User: What is the target, and where does the binder sit on it? These are the sequences.

Target: MKPLIEKLLLEDATIHKVKYDKEWFYNLDDIAFYLKEDLSEVDFIHLPMLIFDEEEIVKCSTFEEIQRGRKEAK

Starting nanobody: EVQLVESGGGLVQPGGSLTLSCAASGSISSILMMAWYRQAPGKKRELVAGILRSGMTFYMDSVKGRFTISRDNAKNSVYLQMNSLRAEDTAVYYCAAVTGGLILKIYWGQGTLVTVSS

The two are predicted to dock like this:
Amino acid sequence: MKPLIEKLLLEDATIHKVKYDKEWFYNLDDIAFYLKEDLSEVDFIHLPMLIFDEEEIVKCSTFEEIQRGRKEAK
Amino acid sequence: EVQLVESGGGLVQPGGSLTLSCAASGSISSILMMAWYRQAPGKKRELVAGILRSGMTFYMDSVKGRFTISRDNAKNSVYLQMNSLRAEDTAVYYCAAVTGGLILKIYWGQGTLVTVSS
């Protein structure tokens, strides 16, 4: 399992993310592509996010939820 | 713990209007967003509209211009005004509340049926 470090996710411009109410939410499709992993067990919500200057409604989750869902998939 | 109670569903003709209500109770200060989802027979539950704690709203494309989500903080309630209803809007509509923190928790209401039929 590829180690995941939140600082690296925050610094990677190819991973779209948004901060709401003091929490970072990451685009799950971008994380799945970054990890080359199936994230179907990760709990998510839908949020609006700017992707290439257009607002899209995307599945997203927090770092903690992503890590939790990855562990449960193993 | 958050409890959500939906109301306002019913039978309506195409082109008609309907207002759904969702009352929240319990640990409501932790809610960071509320949303409406819907599930038509044989289909997966899908987002319809959401409202963030900030008051920012967002909508799926198929309902933009026809549906409006709003919030009344004094009543701890959110509403979905549905105008220009179509047969494809027929579904069970669910209210959802998301509480924030390091662990996301989604609370669901019981659902209210909306039927759009001649």

Expert: The target is a glutaredoxin family protein from Flavobacteriales, or possibly one domain of it. The site combines strand residues, including Tyr20, Phe25, Ile45 to Pro48, Ile57 and Ser61, with loop residues Asp21, Asp43, Phe44 and Thr62 and helical residues Glu64, Glu65 and Arg68. The nanobody meets it with all three CDR loops and part of its framework.

Every structure and binding outcome here comes from computation rather than experiment. Numbering runs sequentially along each chain, without an antibody scheme.

User: With the starting nanobody as the working design, what does Phe58Gly in CDR2 do?

Expert: Computed binding goes down sharply. Phe58 lies against the target's Pro48 and Ile57, and the mutant has no reliable pose. Glycine removes the whole side chain and loosens the backbone, either of which could be costly beside this nonpolar patch.

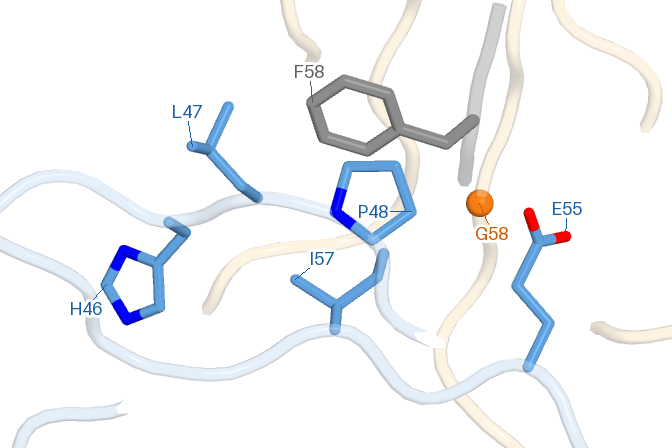
Phe58Gly near target Pro48 and Ile57, with the old side chain gray, the new residue orange and target residues blue. Dashes in these pictures mark polar contacts in a single prediction; only those that persist from model to model count as bonds in the text.

User: What about Leu32Asn/Ile103Arg, in CDR1 and CDR3?

Expert: The modelled interaction gets weaker. Leu32 rests on target Asp21, while Ile103 only grazes target Glu65 and Arg68. Both become polar, but the mutant cannot be placed with confidence, so contacts do not show which substitution is responsible.

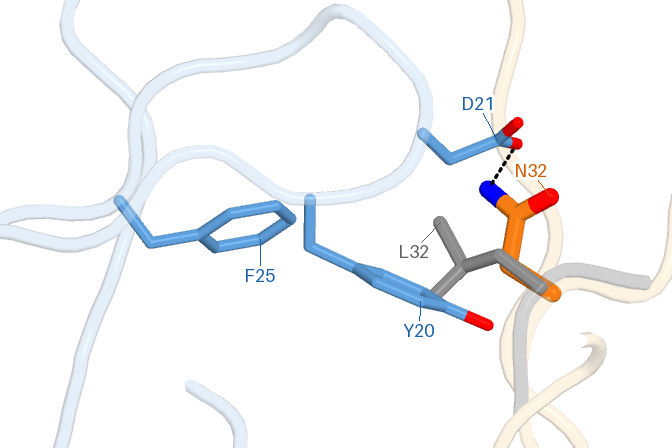
Leu32Asn with target Tyr20, Asp21 and Phe25.

User: And Ile103Tyr?

Expert: Computed binding goes up, and this becomes the working design. Where isoleucine hardly reaches the target's helix, tyrosine lies against its Glu64, Glu65 and Arg68. Charged residues have hydrocarbon stems, and the ring probably covers these better.

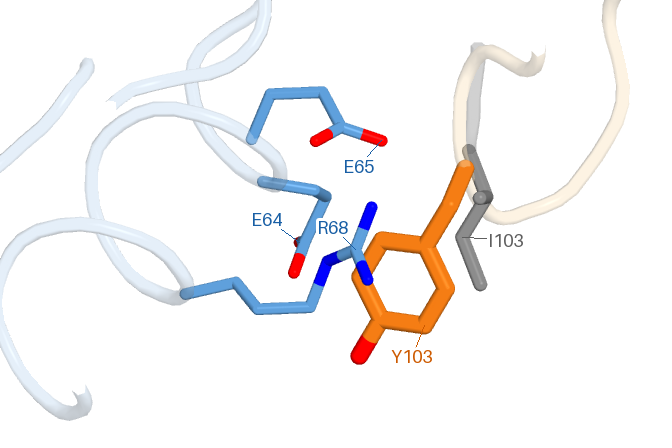
Ile103Tyr beside target Glu64, Glu65 and Arg68.

User: How does Arg53Tyr in CDR2 compare with that design?

Expert: Its predicted effect is negative. Arg53 makes a backbone hydrogen bond to target Tyr20 and a salt bridge with target Asp21. Tyrosine keeps the backbone bond but has no positive charge, so the missing salt bridge is the likely cost.

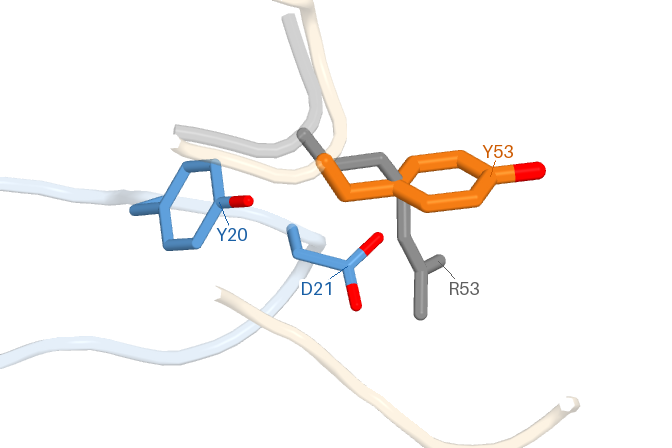
Arg53Tyr with target Tyr20 and Asp21.

User: What happens with Leu104Ile in CDR3?

Expert: The modelled interaction weakens. Leu104 sits against the target's Phe25, Thr62 and Glu65, with a backbone hydrogen bond to that glutamate. Isoleucine keeps only the Glu65 contacts, and the binder's Tyr103 loses target Glu64. Moving the branch closer to the backbone seems to spoil the fit, although the volume is unchanged.

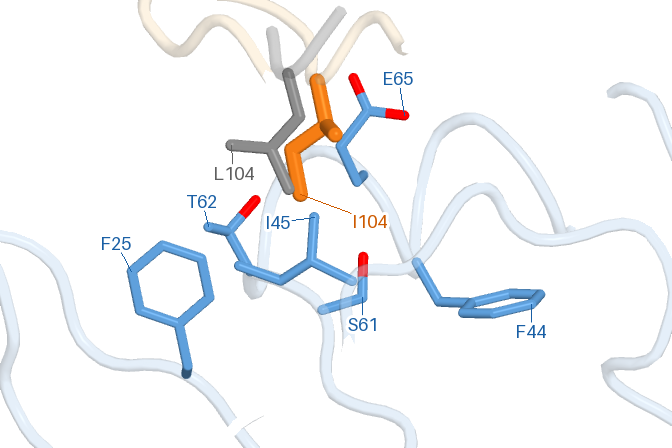
Leu104Ile among target Phe25, Thr62 and Glu65.

User: And Leu32Asn/Leu104Tyr?

Expert: Computed binding falls steeply. In the working design, Leu32 touches target Asp21 and makes a backbone hydrogen bond to target Tyr20, while Leu104 lies between the target's Phe25 and its helix. The mutant gives no dependable pose, and this pair alone cannot separate added polarity at 32 from added bulk at 104.

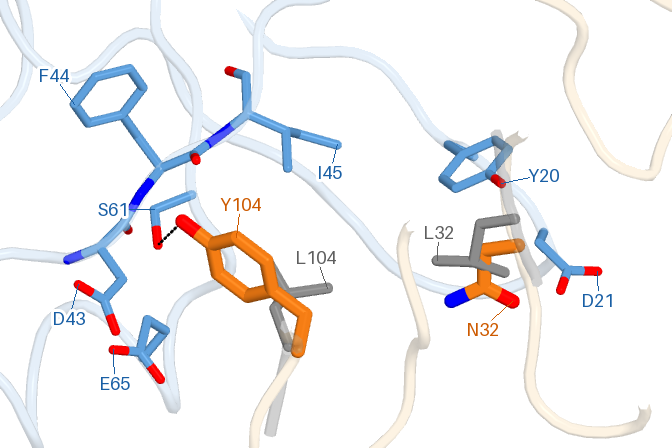
Leu32Asn/Leu104Tyr with target Tyr20, Asp21, Phe44, Ile45 and Glu65.

User: What does Gly101Tyr/Tyr103Gln do in CDR3?

Expert: The predicted effect is negative. Position 101 only brushes target Glu23, with or without a ring. Gln103 keeps target Arg68 but loses Glu64 and Glu65, and the binder's Leu104 trades target Phe25 for Phe44. Poorer coverage of the helix may contribute, though neither substitution is isolated.

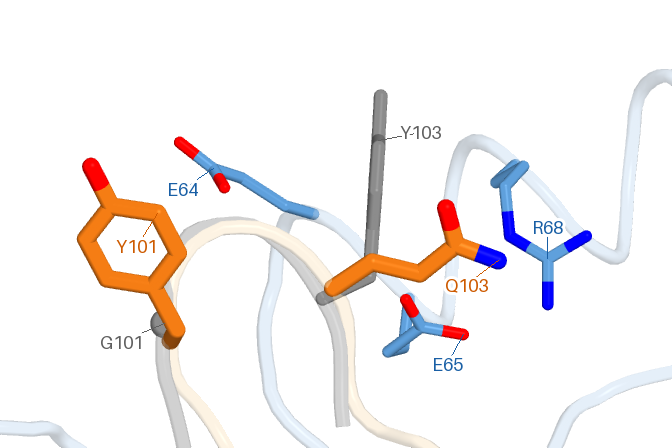
Gly101Tyr/Tyr103Gln with target Glu64, Glu65 and Arg68.

User: How does Arg53Phe fare?

Expert: Computed binding goes down. The pose is too uncertain to describe new contacts, but phenylalanine cannot replace arginine's salt bridge with target Asp21. Together with the tyrosine mutant, this suggests that positive charge serves here better than an aromatic ring.

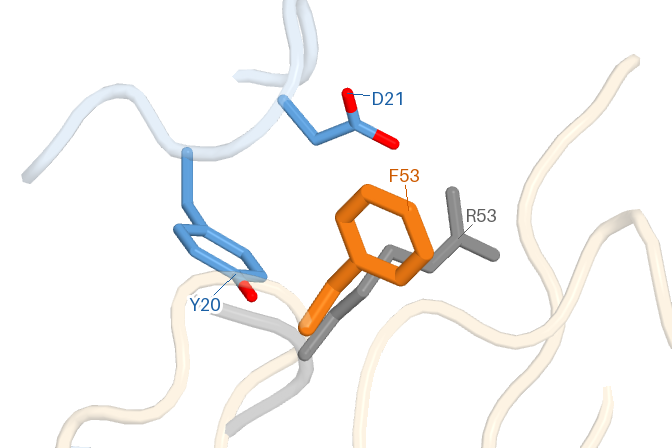
Arg53Phe near target Tyr20 and Asp21.

User: What about Leu104Tyr alone?

Expert: The modelled interaction gets much weaker. Leucine fits against target Phe25, Thr62 and Glu65, whereas the tyrosine mutant has no trustworthy placement. Since isoleucine also does worse, this spot appears selective for shape, and a long, rigid ring may not fit.

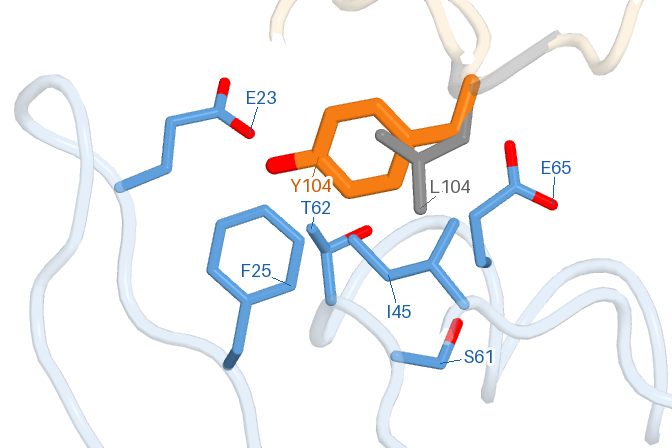
Leu104Tyr laid onto the earlier design's pose, with target Phe25, Thr62 and Glu65.

User: And Leu32Asn alone?

Expert: Its predicted effect is negative. The nanobody adopts a different pose, in which Asn32 skims target Glu55 instead of meeting Tyr20 and Asp21. Leucine's nonpolar side chain may help seat CDR1 at that edge of the site.

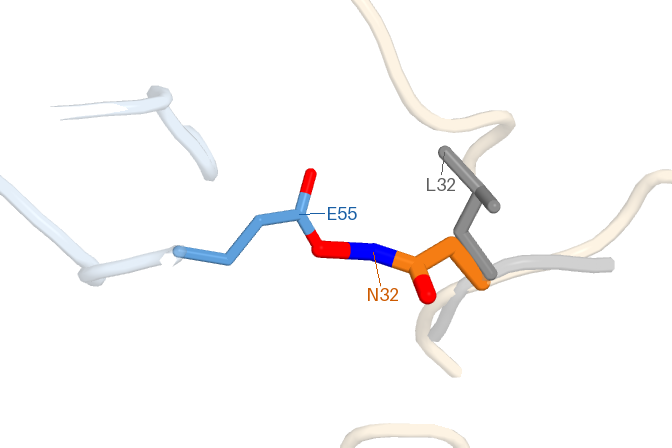
Leu32Asn near target Glu55, with the old binder laid onto the new pose.

User: What does Leu32Val do?

Expert: Computed binding drops. Valine is nonpolar but shorter, and it scarcely reaches target Tyr20 and Asp21. The binder's Ser54 gains a backbone hydrogen bond to Tyr20 and its Leu104 gains target Phe44, while its Tyr103 loses target Glu64. Reach seems to matter at 32 as well as nonpolar character.

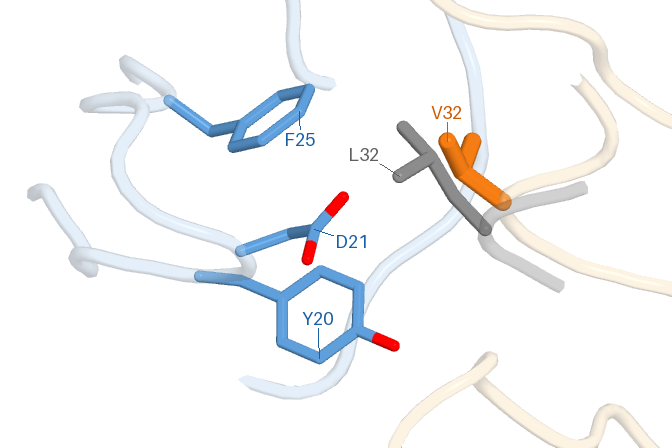
Leu32Val beside target Tyr20, Asp21 and Phe25.

User: How about Phe58Ser/Val98Thr, in CDR2 and CDR3?

Expert: This mutant weakens the modelled interaction. Phe58 covers target His46, Pro48 and Ile57, of which serine keeps only Ile57. Threonine puts a hydroxyl in place of a valine methyl and loses the contact with target Ile45. The pose also shifts, and the binder's Tyr103 leaves target Glu64 and Glu65. Either substitution could be the cause.

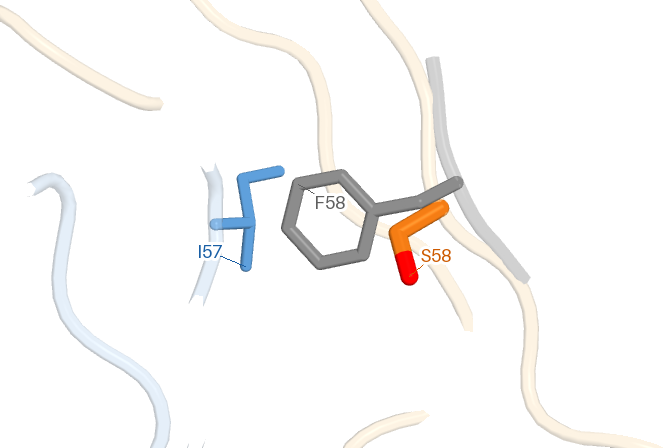
Phe58Ser near target Ile57, with the old binder laid onto the new pose.

User: And Tyr103Thr/Ile106Val in CDR3?

Expert: Computed binding goes down. Tyrosine's coverage of the target helix shrinks to a light touch on Glu65 and Arg68, and Val106 lacks isoleucine's steady contact with target Ile45. Both side chains are shorter, so lost reach at either position is a plausible explanation.

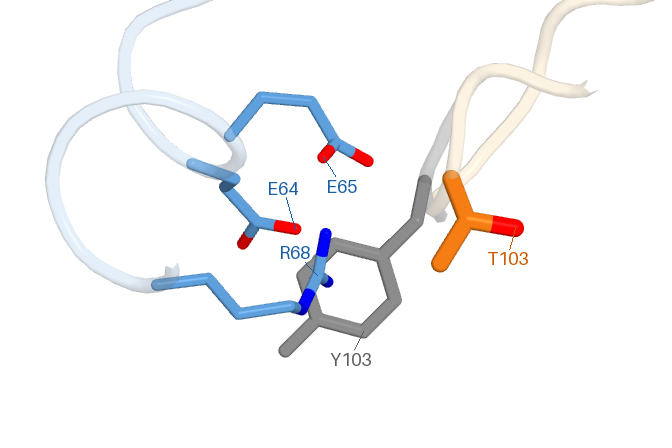
Tyr103Thr with target Glu64, Glu65 and Arg68.

User: What happens with Met33Gln in CDR1?

Expert: The modelled interaction gets stronger, so Gln33 joins Tyr103 in the working design. Glutamine keeps methionine's contact with target Ile45 and adds a hydrogen bond to the backbone of target His46. An amide of similar length probably suits this strand because it can both pack and bond.

Elsewhere, the binder's Tyr37 and Leu104 gain target Phe44. Leu104 also gains target Ser61 but loses its backbone bond to Glu65, and Tyr103 lets go of target Glu64 and Glu65.

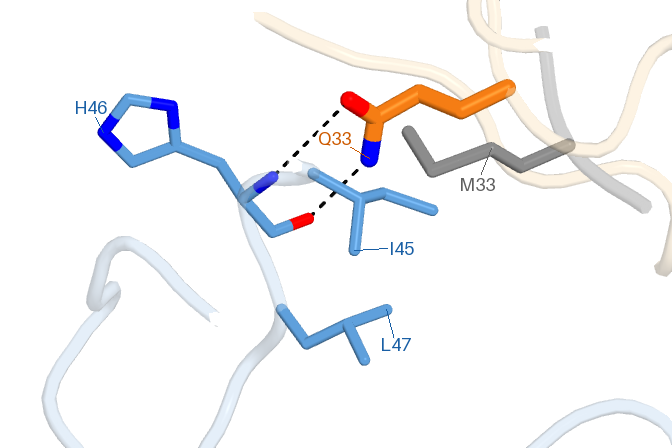
Met33Gln beside target Ile45, His46 and Leu47.

User: What does Phe58Thr/Tyr103Leu do from there?

Expert: Computed binding goes up greatly, and both substitutions are carried forward. Thr58 keeps target Ile57 but gives up His46 and Pro48, and the binder's Leu47 loses target Ile57. Leu103 meets target Glu64 and Arg68, where tyrosine now holds only Arg68.

Leucine may fit the helix better, but the contacts do not explain so large a gain, and neither substitution can take the credit alone. Position 58 evidently can do without a ring in this setting.

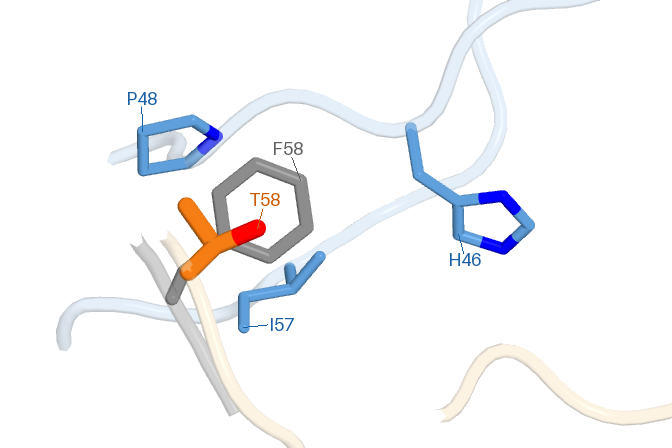
Phe58Thr with target His46, Pro48 and Ile57.

User: How does Val98Leu fare?

Expert: The predicted effect is strongly negative. Valine rests against target Ile45, and the leucine mutant cannot be positioned reliably. The space may call for a compact side chain, with little room for an extra carbon.

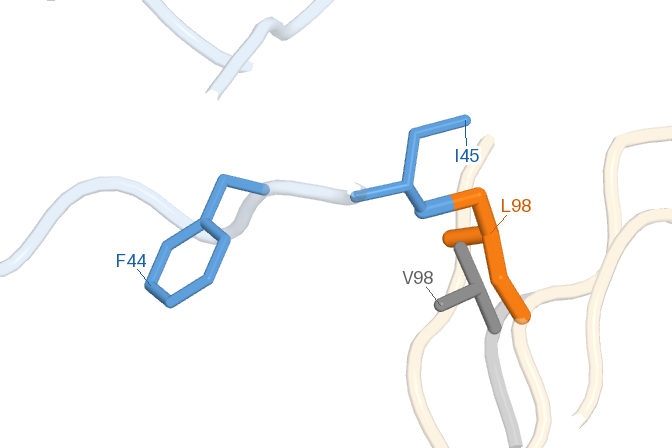
Val98Leu near target Phe44 and Ile45.

User: And Gln33Glu/Lys105Pro, in CDR1 and CDR3?

Expert: The modelled interaction becomes far weaker. Glu33 keeps glutamine's contacts and adds packing and a further hydrogen bond with target His46, but Pro105 loses lysine's salt bridge to target Asp43. The binder's Leu32 loses its backbone bond to target Tyr20, and its Tyr37 loses target Phe44 and the hydrogen bond to His46.

New contacts from binder Leu52, Met56 and Leu102, to target His46, Ile57 and Thr62 respectively, do not compensate. Both substitutions make the binder more negative near an acidic site, and proline may also distort CDR3.

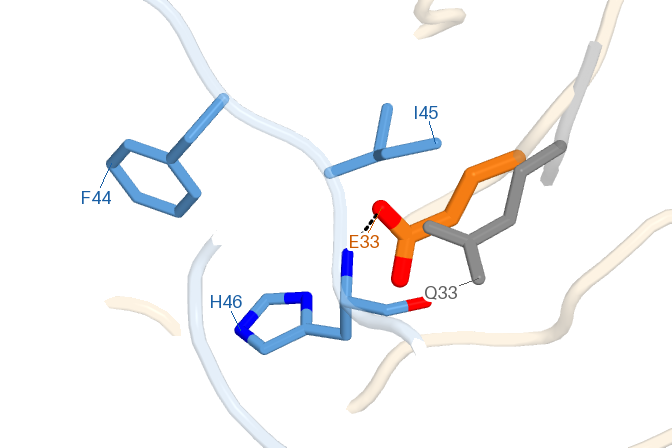
Gln33Glu with target Phe44, Ile45 and His46.

User: What about Gln33Met/Lys105Ser?

Expert: Computed binding goes down by a large margin. Met33 only grazes target His46, lacking glutamine's hydrogen bond and Ile45 contact, and Ser105 loses the salt bridge to target Asp43. The pose shifts, taking binder Tyr37 off target Phe44 and His46 and breaking binder Leu32's backbone bond to target Tyr20. Both mutants lacking Lys105 do badly, which suggests the salt bridge matters, but each also changes position 33.

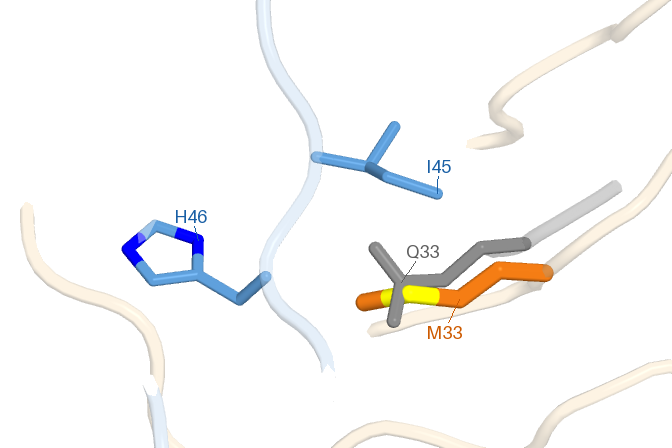
Gln33Met beside target Ile45 and His46.

User: What does Leu52Phe in CDR2 do?

Expert: It has a large negative predicted effect. Leu52 nestles against the target's Tyr20 and Leu47, while the mutant yields no convincing pose. Phenylalanine is also nonpolar, so its larger, flatter shape is the likelier problem.

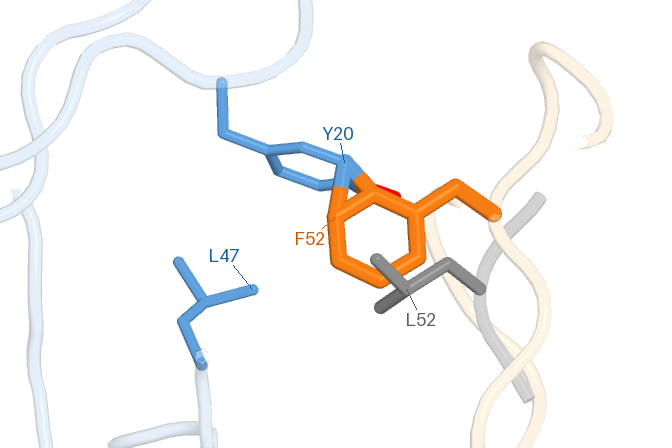
Leu52Phe with target Tyr20 and Leu47.

User: Which design comes out best overall?

Expert: The one carrying Met33Gln/Phe58Thr/Ile103Leu relative to the start. Its modelled interaction is far stronger than the starting nanobody's, and its interface is predicted with confidence.

Final nanobody: EVQLVESGGGLVQPGGSLTLSCAASGSISSILQMAWYRQAPGKKRELVAGILRSGMTTYMDSVKGRFTISRDNAKNSVYLQMNSLRAEDTAVYYCAAVTGGLLLKIYWGQGTLVTVSS

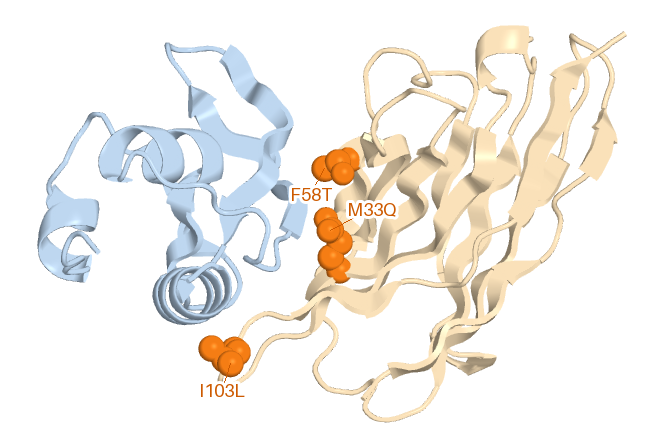
The whole final complex, with the target pale blue, the binder pale orange and the side chains that differ from the start as orange spheres.

User: So what does this target want from a binder?

Expert: The predictions favor closely fitted nonpolar side chains around the target's Phe44 and Ile45, supplied by binder Val98, Leu104, Ile106 and Trp108. Beside them, binder Gln33 and Tyr37 hydrogen bond to target His46. At the target's Tyr20 and Asp21, they favor leucines at binder positions 32 and 52.

Positive charges facing the target's aspartates also appear useful: Arg53 for Asp21 and, less certainly, Lys105 for Asp43. Binder Thr58 on target Ile57 and binder Leu103 on the helix are favored as a pair.

The predictions argue against extra bulk at binder positions 52, 98 and 104, isoleucine at 104, shorter or polar residues at 32, aromatic rings at 53 and glycine at 58. Even swaps between similar nonpolar residues can lower computed binding, so length and branching deserve as much attention as polarity.